Substitutions in a minibinder against a TfoX N-terminal domain-containing protein

The target was a TfoX N-terminal domain-containing protein from Pseudomonadota: MAVSREFLDHVQDALTSLGAVRVRRMFGGAGLYWQDVFFAILSEETLYFRVDEKTEPDYIAAGCDPFIYQQRGKTVKLPYYAVPEALFDEPESMEAWARDAIAAALRVKKKES

The starting binder had 77 residues: SEARARALQLVMDLVANPSAVERAIRRVRTLRYPREFLEALAELSEDYAAETESPRERRLFERLGRASREKARRQAQ

Co-folded model of the target and the binder:
């Protein structure tokens, strides 16, 4: 499941305020990193942000779907949720949600160290 | 499963920072992990190694895959 160059550019434009966001293609999609922190997934023209216990309720309340990955015929739910589409029209909100995703990723890494 | 989710997250993190793969190999060889995690880690490392165009990444992730499979076999004793 490839990510189009157009969608990748659209997402990078929406996230310009974060500074240098790195992109790595993998497993038919792409991963987004701020510094070395993996905080977002691009898959099937959808942007997903990392969540933890603190941030997941906001996505559920907005009716967003979790990211589901198929590995060798097995289903794996990852702690990432599709962003509300309205964020692409709301740059300040998009930045806040992206920074919350980075913070969630950092909190999880700290617990797992 | 949570073990598979953890393995996938580790591989995604390592793709961003391939210099950390050697440390991951050492940890796999020395620490105890759930068998399902090690099997998922091996499969995902192999899948990424087959996908990447970087010879260096291919070698690193092939090594991680082999270490994970070997550990899964030895640890199951």
């Amino acid at each position: 499941m490839a990510v189009s160059r157009e969608f990748l550019d659209h997402v990078q434009d929406a996230l310009t305020s974060l500074g240098a966001v790195r992109v790595r293609r993998m497993f038919g999609g792409a991963g987004l990193y701020w510094q070395d922190v993996f905080f977002a997934i691009l898959s099937e023209e959808t942007l997903y942000f990392r969540v933890d216990e603190k941030t997941e309720p906001d996505y559920i309340a907005a009716g967003c779907d979790p990211f589901i990955y198929q590995q060798r015929g097995k289903t794996v739910k990852l702690p990432y949720y599709a962003v509300p589409e309205a964020l692409f029209d709301e740059p300040e909100s998009m930045e806040a949600w992206a920074r919350d995703a980075i913070a969630a990723a950092l909190r999880v890494k700290k617990k797992e160290s | 499963s949570e073990a598979r989710a953890r393995a996938l997250q580790l591989v995604m993190d390592l793709v961003a920072n391939p210099s950390a793969v050697e440390r991951a190999i050492r940890r796999v060889r020395t620490l105890r992990y759930p068998r399902e995690f090690l099997e998922a880690l091996a499969e995902l490392s192999e899948d990424y190694a087959a996908e990447t165009e970087s010879p260096r990444e291919r070698r690193l992730f092939e090594r991680l895959g082999r270490a994970s499979r070997e550990k899964a076999r030895r640890q199951a004793q």

All structures and outcomes were computed predictions, and none was measured in an assay.

Changing binder leucine 8 to tryptophan and glutamate 43 to tyrosine loosened the predicted grip on the target. In helix 1, Leu8 had rested against target Phe27, Tyr69 and Leu78. Trp8 left Tyr69 and reached Phe38, Ile41 and Tyr80, while binder Val11 lost Phe27, suggesting crowding. In helix 3, Tyr43 lacked the glutamate's hydrogen bond to target Gln71.

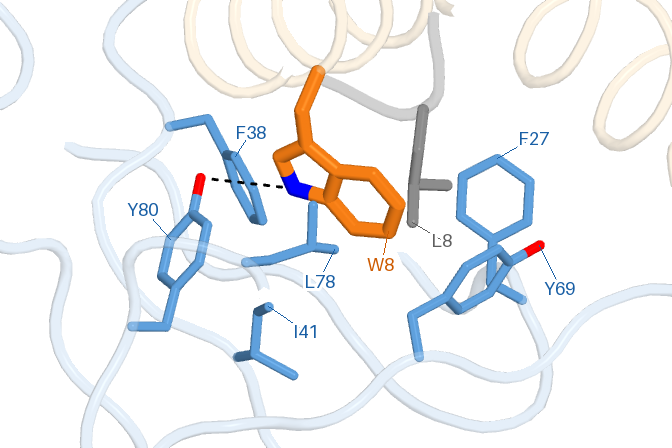
Leucine 8 (gray) to tryptophan (orange), with target residues including Phe27, Tyr69 and Leu78 (blue). Each close-up shows one of several predicted models, with close polar atoms joined by dashes; some don't hold up in repeat predictions, and the text doesn't count them.

The glutamine 9 to asparagine mutant was judged an impaired binder in the prediction. This helix 1 residue had hydrogen-bonded to target Arg50 and Tyr80. The shorter amide retained only Tyr80, perhaps lacking the reach for both in this setting.

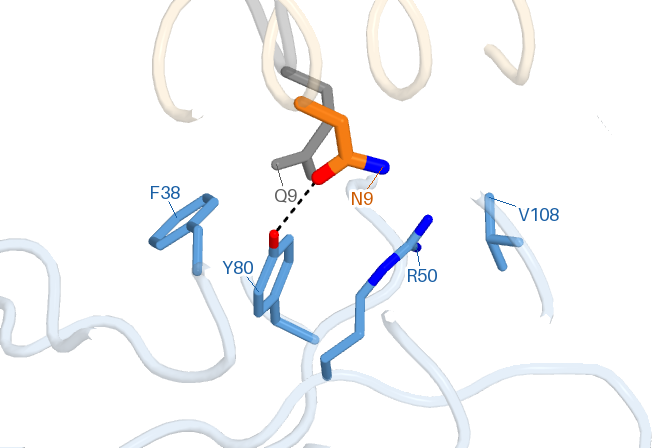
Glutamine 9 to asparagine, with target Arg50 and Tyr80.

With arginine 4 to tyrosine and leucine 8 to glutamate, the binder was expected to underperform the parent sequence. Tyr4 exchanged target Lys74 for Leu78, and the binder shifted. Glu8 bonded to target Arg50 and Tyr80 but gave up the leucine's hydrophobic contacts, probably a poor trade.

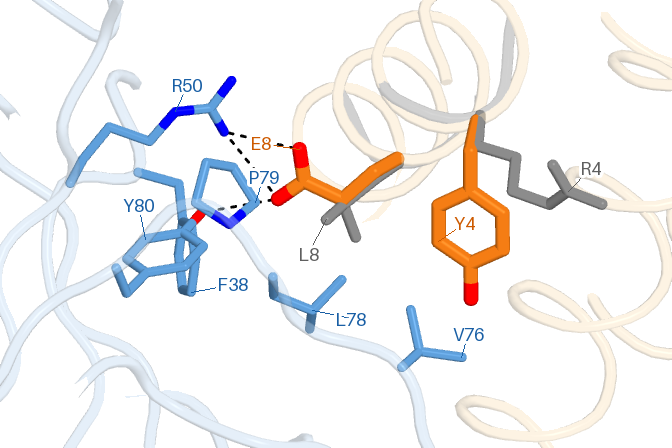
Arginine 4 to tyrosine and leucine 8 to glutamate, with target Arg50, Leu78 and Tyr80 and the old binder overlaid on the new pose.

Predicted affinity rose with aspartate 13 to glutamate and leucine 44 to tyrosine, and this mutant became the parent sequence. Position 13 traded a salt bridge with target Lys109 for packing against Phe38. In helix 3, Leu44 had lain against target Phe27 and Gln71, whereas Tyr44 only grazed Phe27, Tyr69 and Val76. Binder Met12 gained contact with target Phe27 and Ile41, so helix 1 may have seated better, though neither substitution could be credited alone.

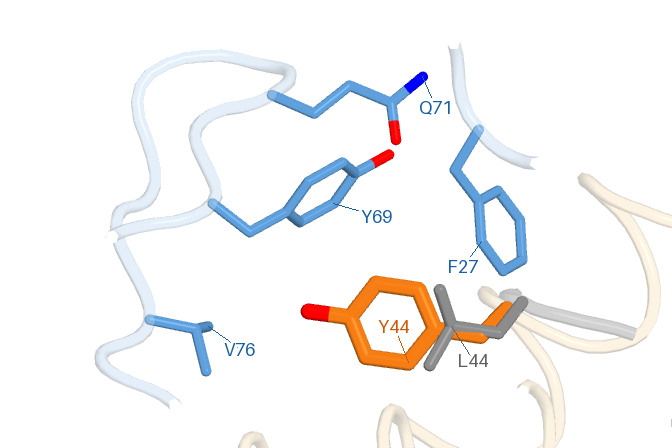
Leucine 44 to tyrosine, with target Phe27, Tyr69 and Gln71.

On this background, glutamine 9 to asparagine tightened the modelled grip and was carried forward. Here Gln9 had engaged only target Tyr80, while Asn9 hydrogen-bonded to both Arg50 and Tyr80 and touched Phe38. The substitution's effect thus depended on the surrounding sequence, and both comparisons favored whichever amide reached Arg50.

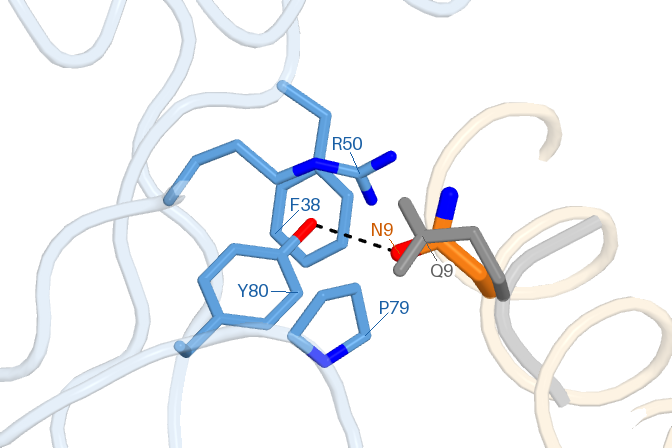
Glutamine 9 to asparagine, with target Phe38, Arg50 and Tyr80.

For aspartate 47 to glutamate with glutamate 51 to leucine, the computed verdict was a greatly impaired binder. Glu47 kept a hydrogen bond to target Gln71 but lost the salt bridge to Arg72. Leu51 still met target Met26, but its side chain could not hydrogen-bond to the Phe27 backbone. Either loss may have unsettled helix 3.

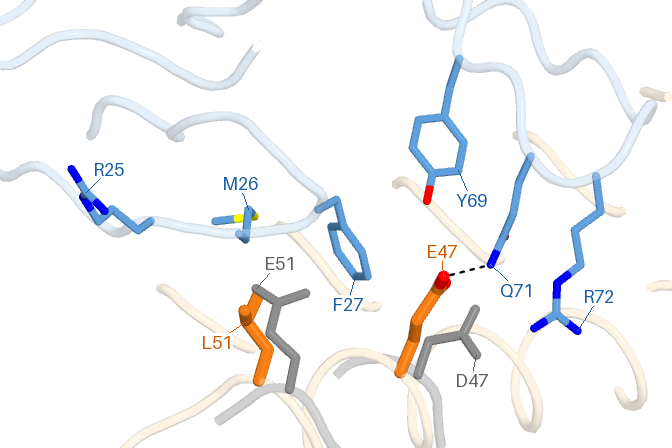
Aspartate 47 to glutamate and glutamate 51 to leucine, with target Met26, Phe27 and Arg72.

A mutant carrying leucine 8 to methionine and aspartate 47 to serine was predicted to fall far short of the parent sequence. Met8 preserved the leucine's partners, whereas the small, neutral Ser47 lost the bonds to target Gln71 and Arg72. The contacts pointed to position 47, although a cost from methionine could not be excluded.

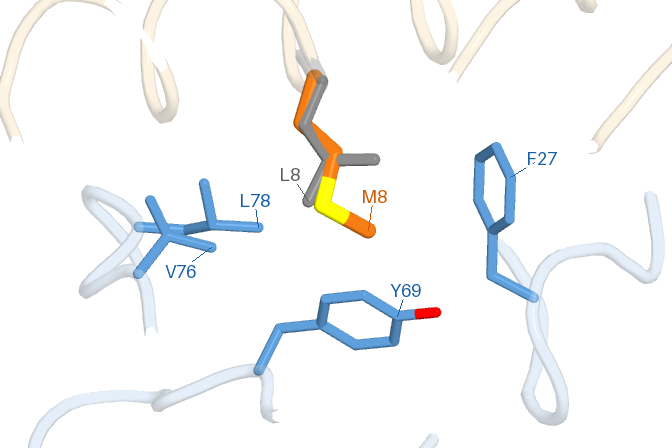
Leucine 8 to methionine, with target Phe27, Tyr69 and Leu78.

Predicted affinity went up with alanine 16 to glycine and arginine 56 to glutamate, and both entered the parent sequence. In the loop after helix 1, Ala16 had touched target Tyr33 and made a backbone hydrogen bond to Arg22, while Gly16 only brushed Arg22 and Arg24. Position 56, in helix 4, had no persistent target contact before or after. The contacts did not explain the gain.

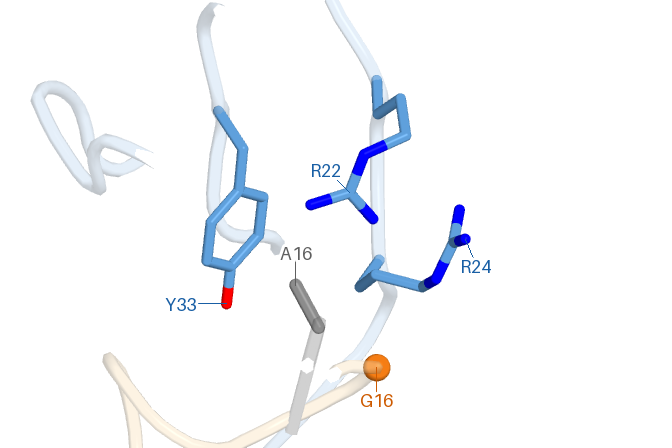
Alanine 16 to glycine, with target Arg22, Arg24 and Tyr33.

Arginine 4 to tryptophan neither tightened nor loosened the predicted grip and was not kept. Both side chains lay against target Lys74. Tryptophan removed the close approach of two positive charges, so that repulsion apparently cost little.

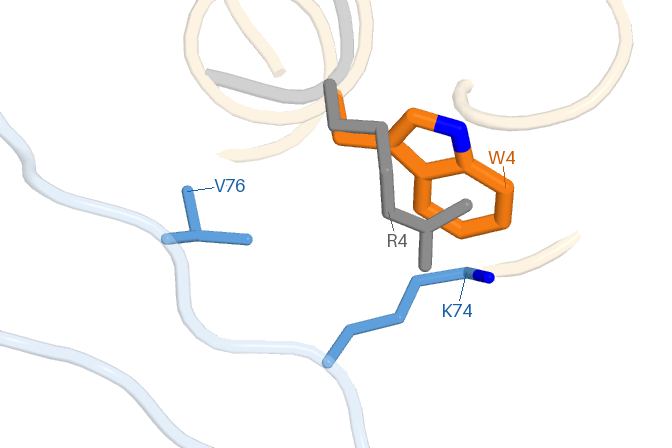
Arginine 4 to tryptophan, with target Lys74 and Val76.

Leucine 8 to phenylalanine with glycine 16 to alanine gave a binder modelled as severely impaired. Ala16 recovered its contacts with target Arg22 and Tyr33. Phe8 behaved like the earlier tryptophan, leaving target Tyr69 for Phe38, Ile41 and Tyr80, and binder Val11 again lost target Phe27. The repetition suggested that an aromatic ring fitted poorly here.

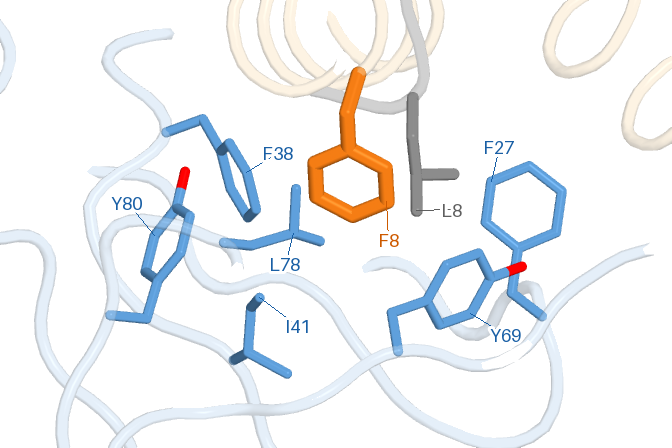
Leucine 8 to phenylalanine, with target Phe27, Phe38 and Tyr69.

With glycine 16 to tyrosine and tyrosine 48 to isoleucine, the binder was expected to trail the parent sequence by a wide margin. Tyr16 spread over target Arg22, Arg24 and Tyr33, while neighboring binder Val15 lost target Met26. In helix 3, Ile48 still touched target Met26 and Phe27. Added bulk in the loop or loss of the ring at 48 could have been responsible.

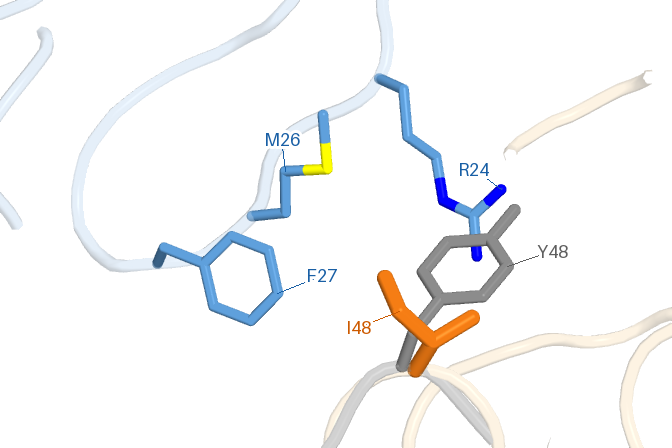
Tyrosine 48 to isoleucine, with target Met26 and Phe27 and the old binder overlaid on the new pose.

Predicted affinity stayed about the same with glutamate 43 to aspartate, which was not adopted. Glu43 had formed a salt bridge with target Arg72, whereas the shorter Asp43 made no lasting contact. That bridge therefore appeared dispensable.

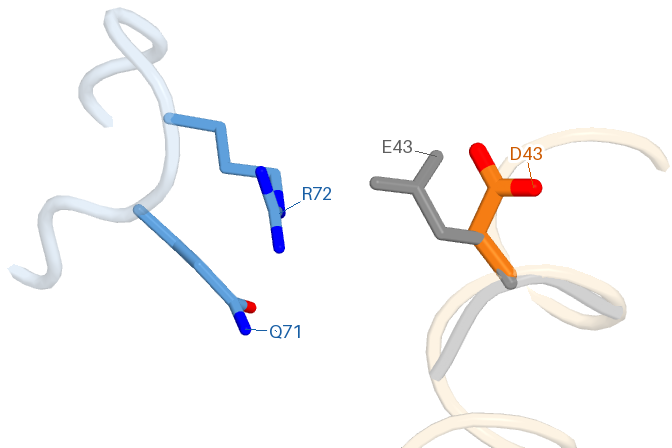
Glutamate 43 to aspartate, with target Gln71 and Arg72.

Alanine 5 to valine with tyrosine 48 to glutamine loosened the computed grip sharply. In helix 1, Val5 settled against target Val76, which alanine had only skimmed. Gln48 kept target Met26 but lost Phe27, consistent with a polar amide being a poor replacement for a ring on this hydrophobic surface.

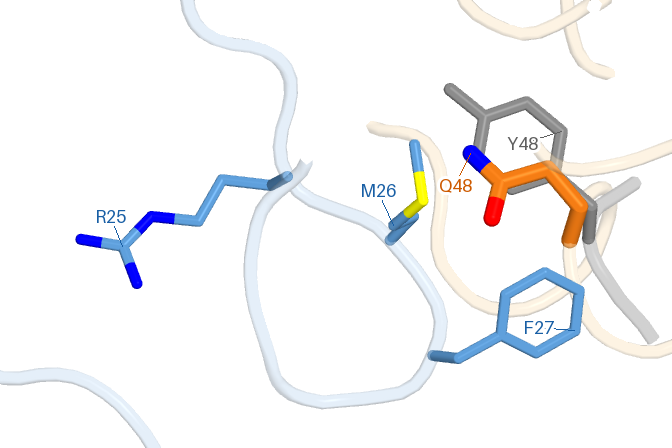
Tyrosine 48 to glutamine, with target Met26 and Phe27.

The glutamate 43 to glutamine mutant was predicted to be an equivalent binder, and the parent sequence stood. Gln43 stayed against target Arg72 without the salt bridge, again implying that this binder charge mattered little.

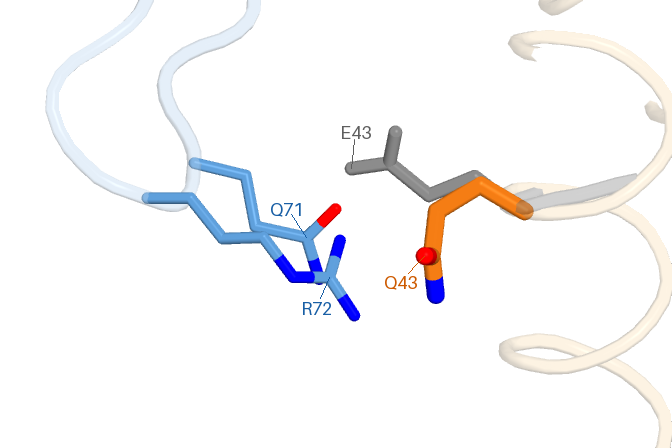
Glutamate 43 to glutamine, with target Gln71 and Arg72.

Given methionine 12 to valine and tyrosine 48 to asparagine, the design was expected to bind far more weakly than the parent sequence. Val12 retained target Met26, Phe27 and Phe38 but no longer reached Leu78. Asn48 lost target Met26 and scarcely met Phe27. Both substitutions thinned the hydrophobic packing, which probably explained the decline.

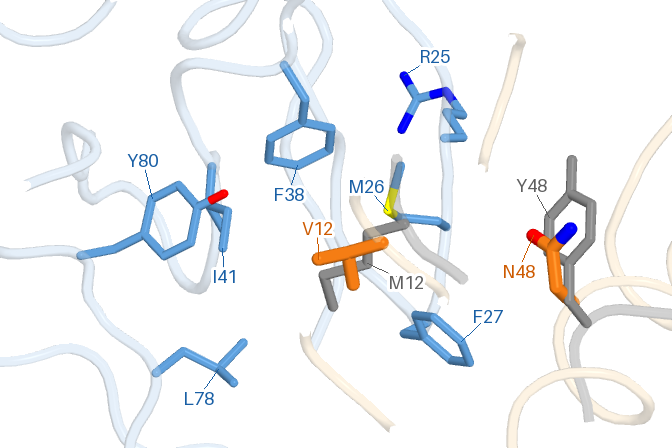
Methionine 12 to valine and tyrosine 48 to asparagine, with target Met26, Phe27 and Leu78.

Predicted affinity fell steeply with glutamate 13 to proline and aspartate 47 to alanine. Pro13 still touched target Phe38, but proline tends to distort helices, and binder Asn9 lost its hydrogen bond to target Tyr80. Ala47 could not form the salt bridge to target Arg72, so either substitution may have contributed.

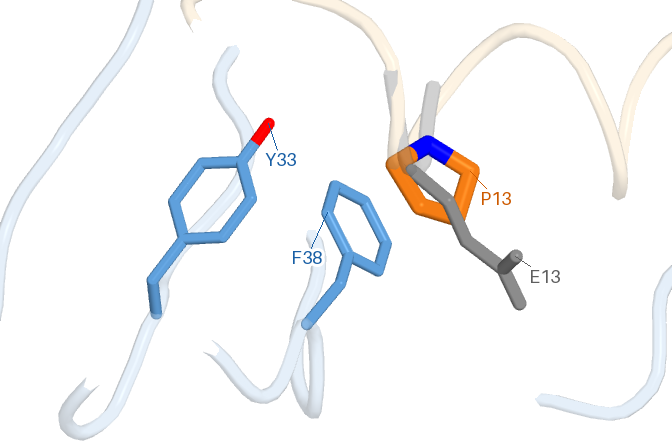
Glutamate 13 to proline, with target Tyr33 and Phe38.

The best design carried Asn9, Glu13, Gly16, Tyr44 and Glu56. Its interface was confidently modelled, and it was predicted to bind far better than the starting design.

Its sequence was: SEARARALNLVMELVGNPSAVERAIRRVRTLRYPREFLEALAEYSEDYAAETESPEERRLFERLGRASREKARRQAQ

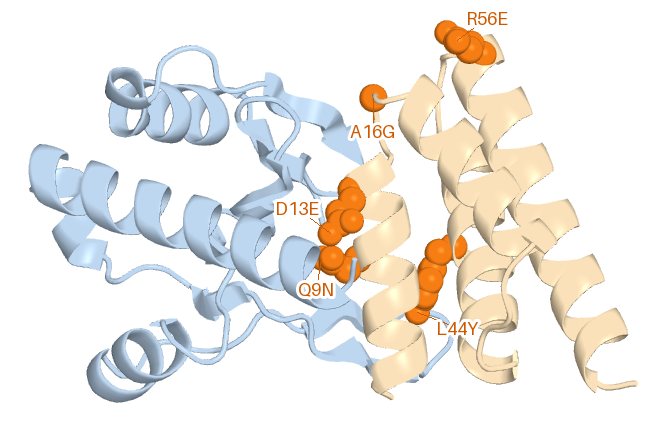
The final complex, with the target pale blue, the binder pale orange and the substituted side chains as orange spheres.

Overall, the predictions favored hydrophobic cover over target Met26, Phe27, Phe38 and Leu78, supplied by an aliphatic Leu8, a long Met12 and an aromatic Tyr48, with Val11 and Val15 alongside. Around this core they favored binder Asp47 paired with target Arg72, Glu51 bonded to the target Phe27 backbone and, once Glu13 and Tyr44 were present, Asn9 beside target Tyr80. Binder positions 4 and 43 tolerated the single substitutions tried. The predictions disfavored mutants with a ring or charge at 8, valine at 12, proline at 13, bulk at 16, or replacements for Asp47, Tyr48 or Glu51. Those substitutions were all made in pairs, so the case for avoiding them was strongest at 8, 47 and 48, where losses recurred with different partners.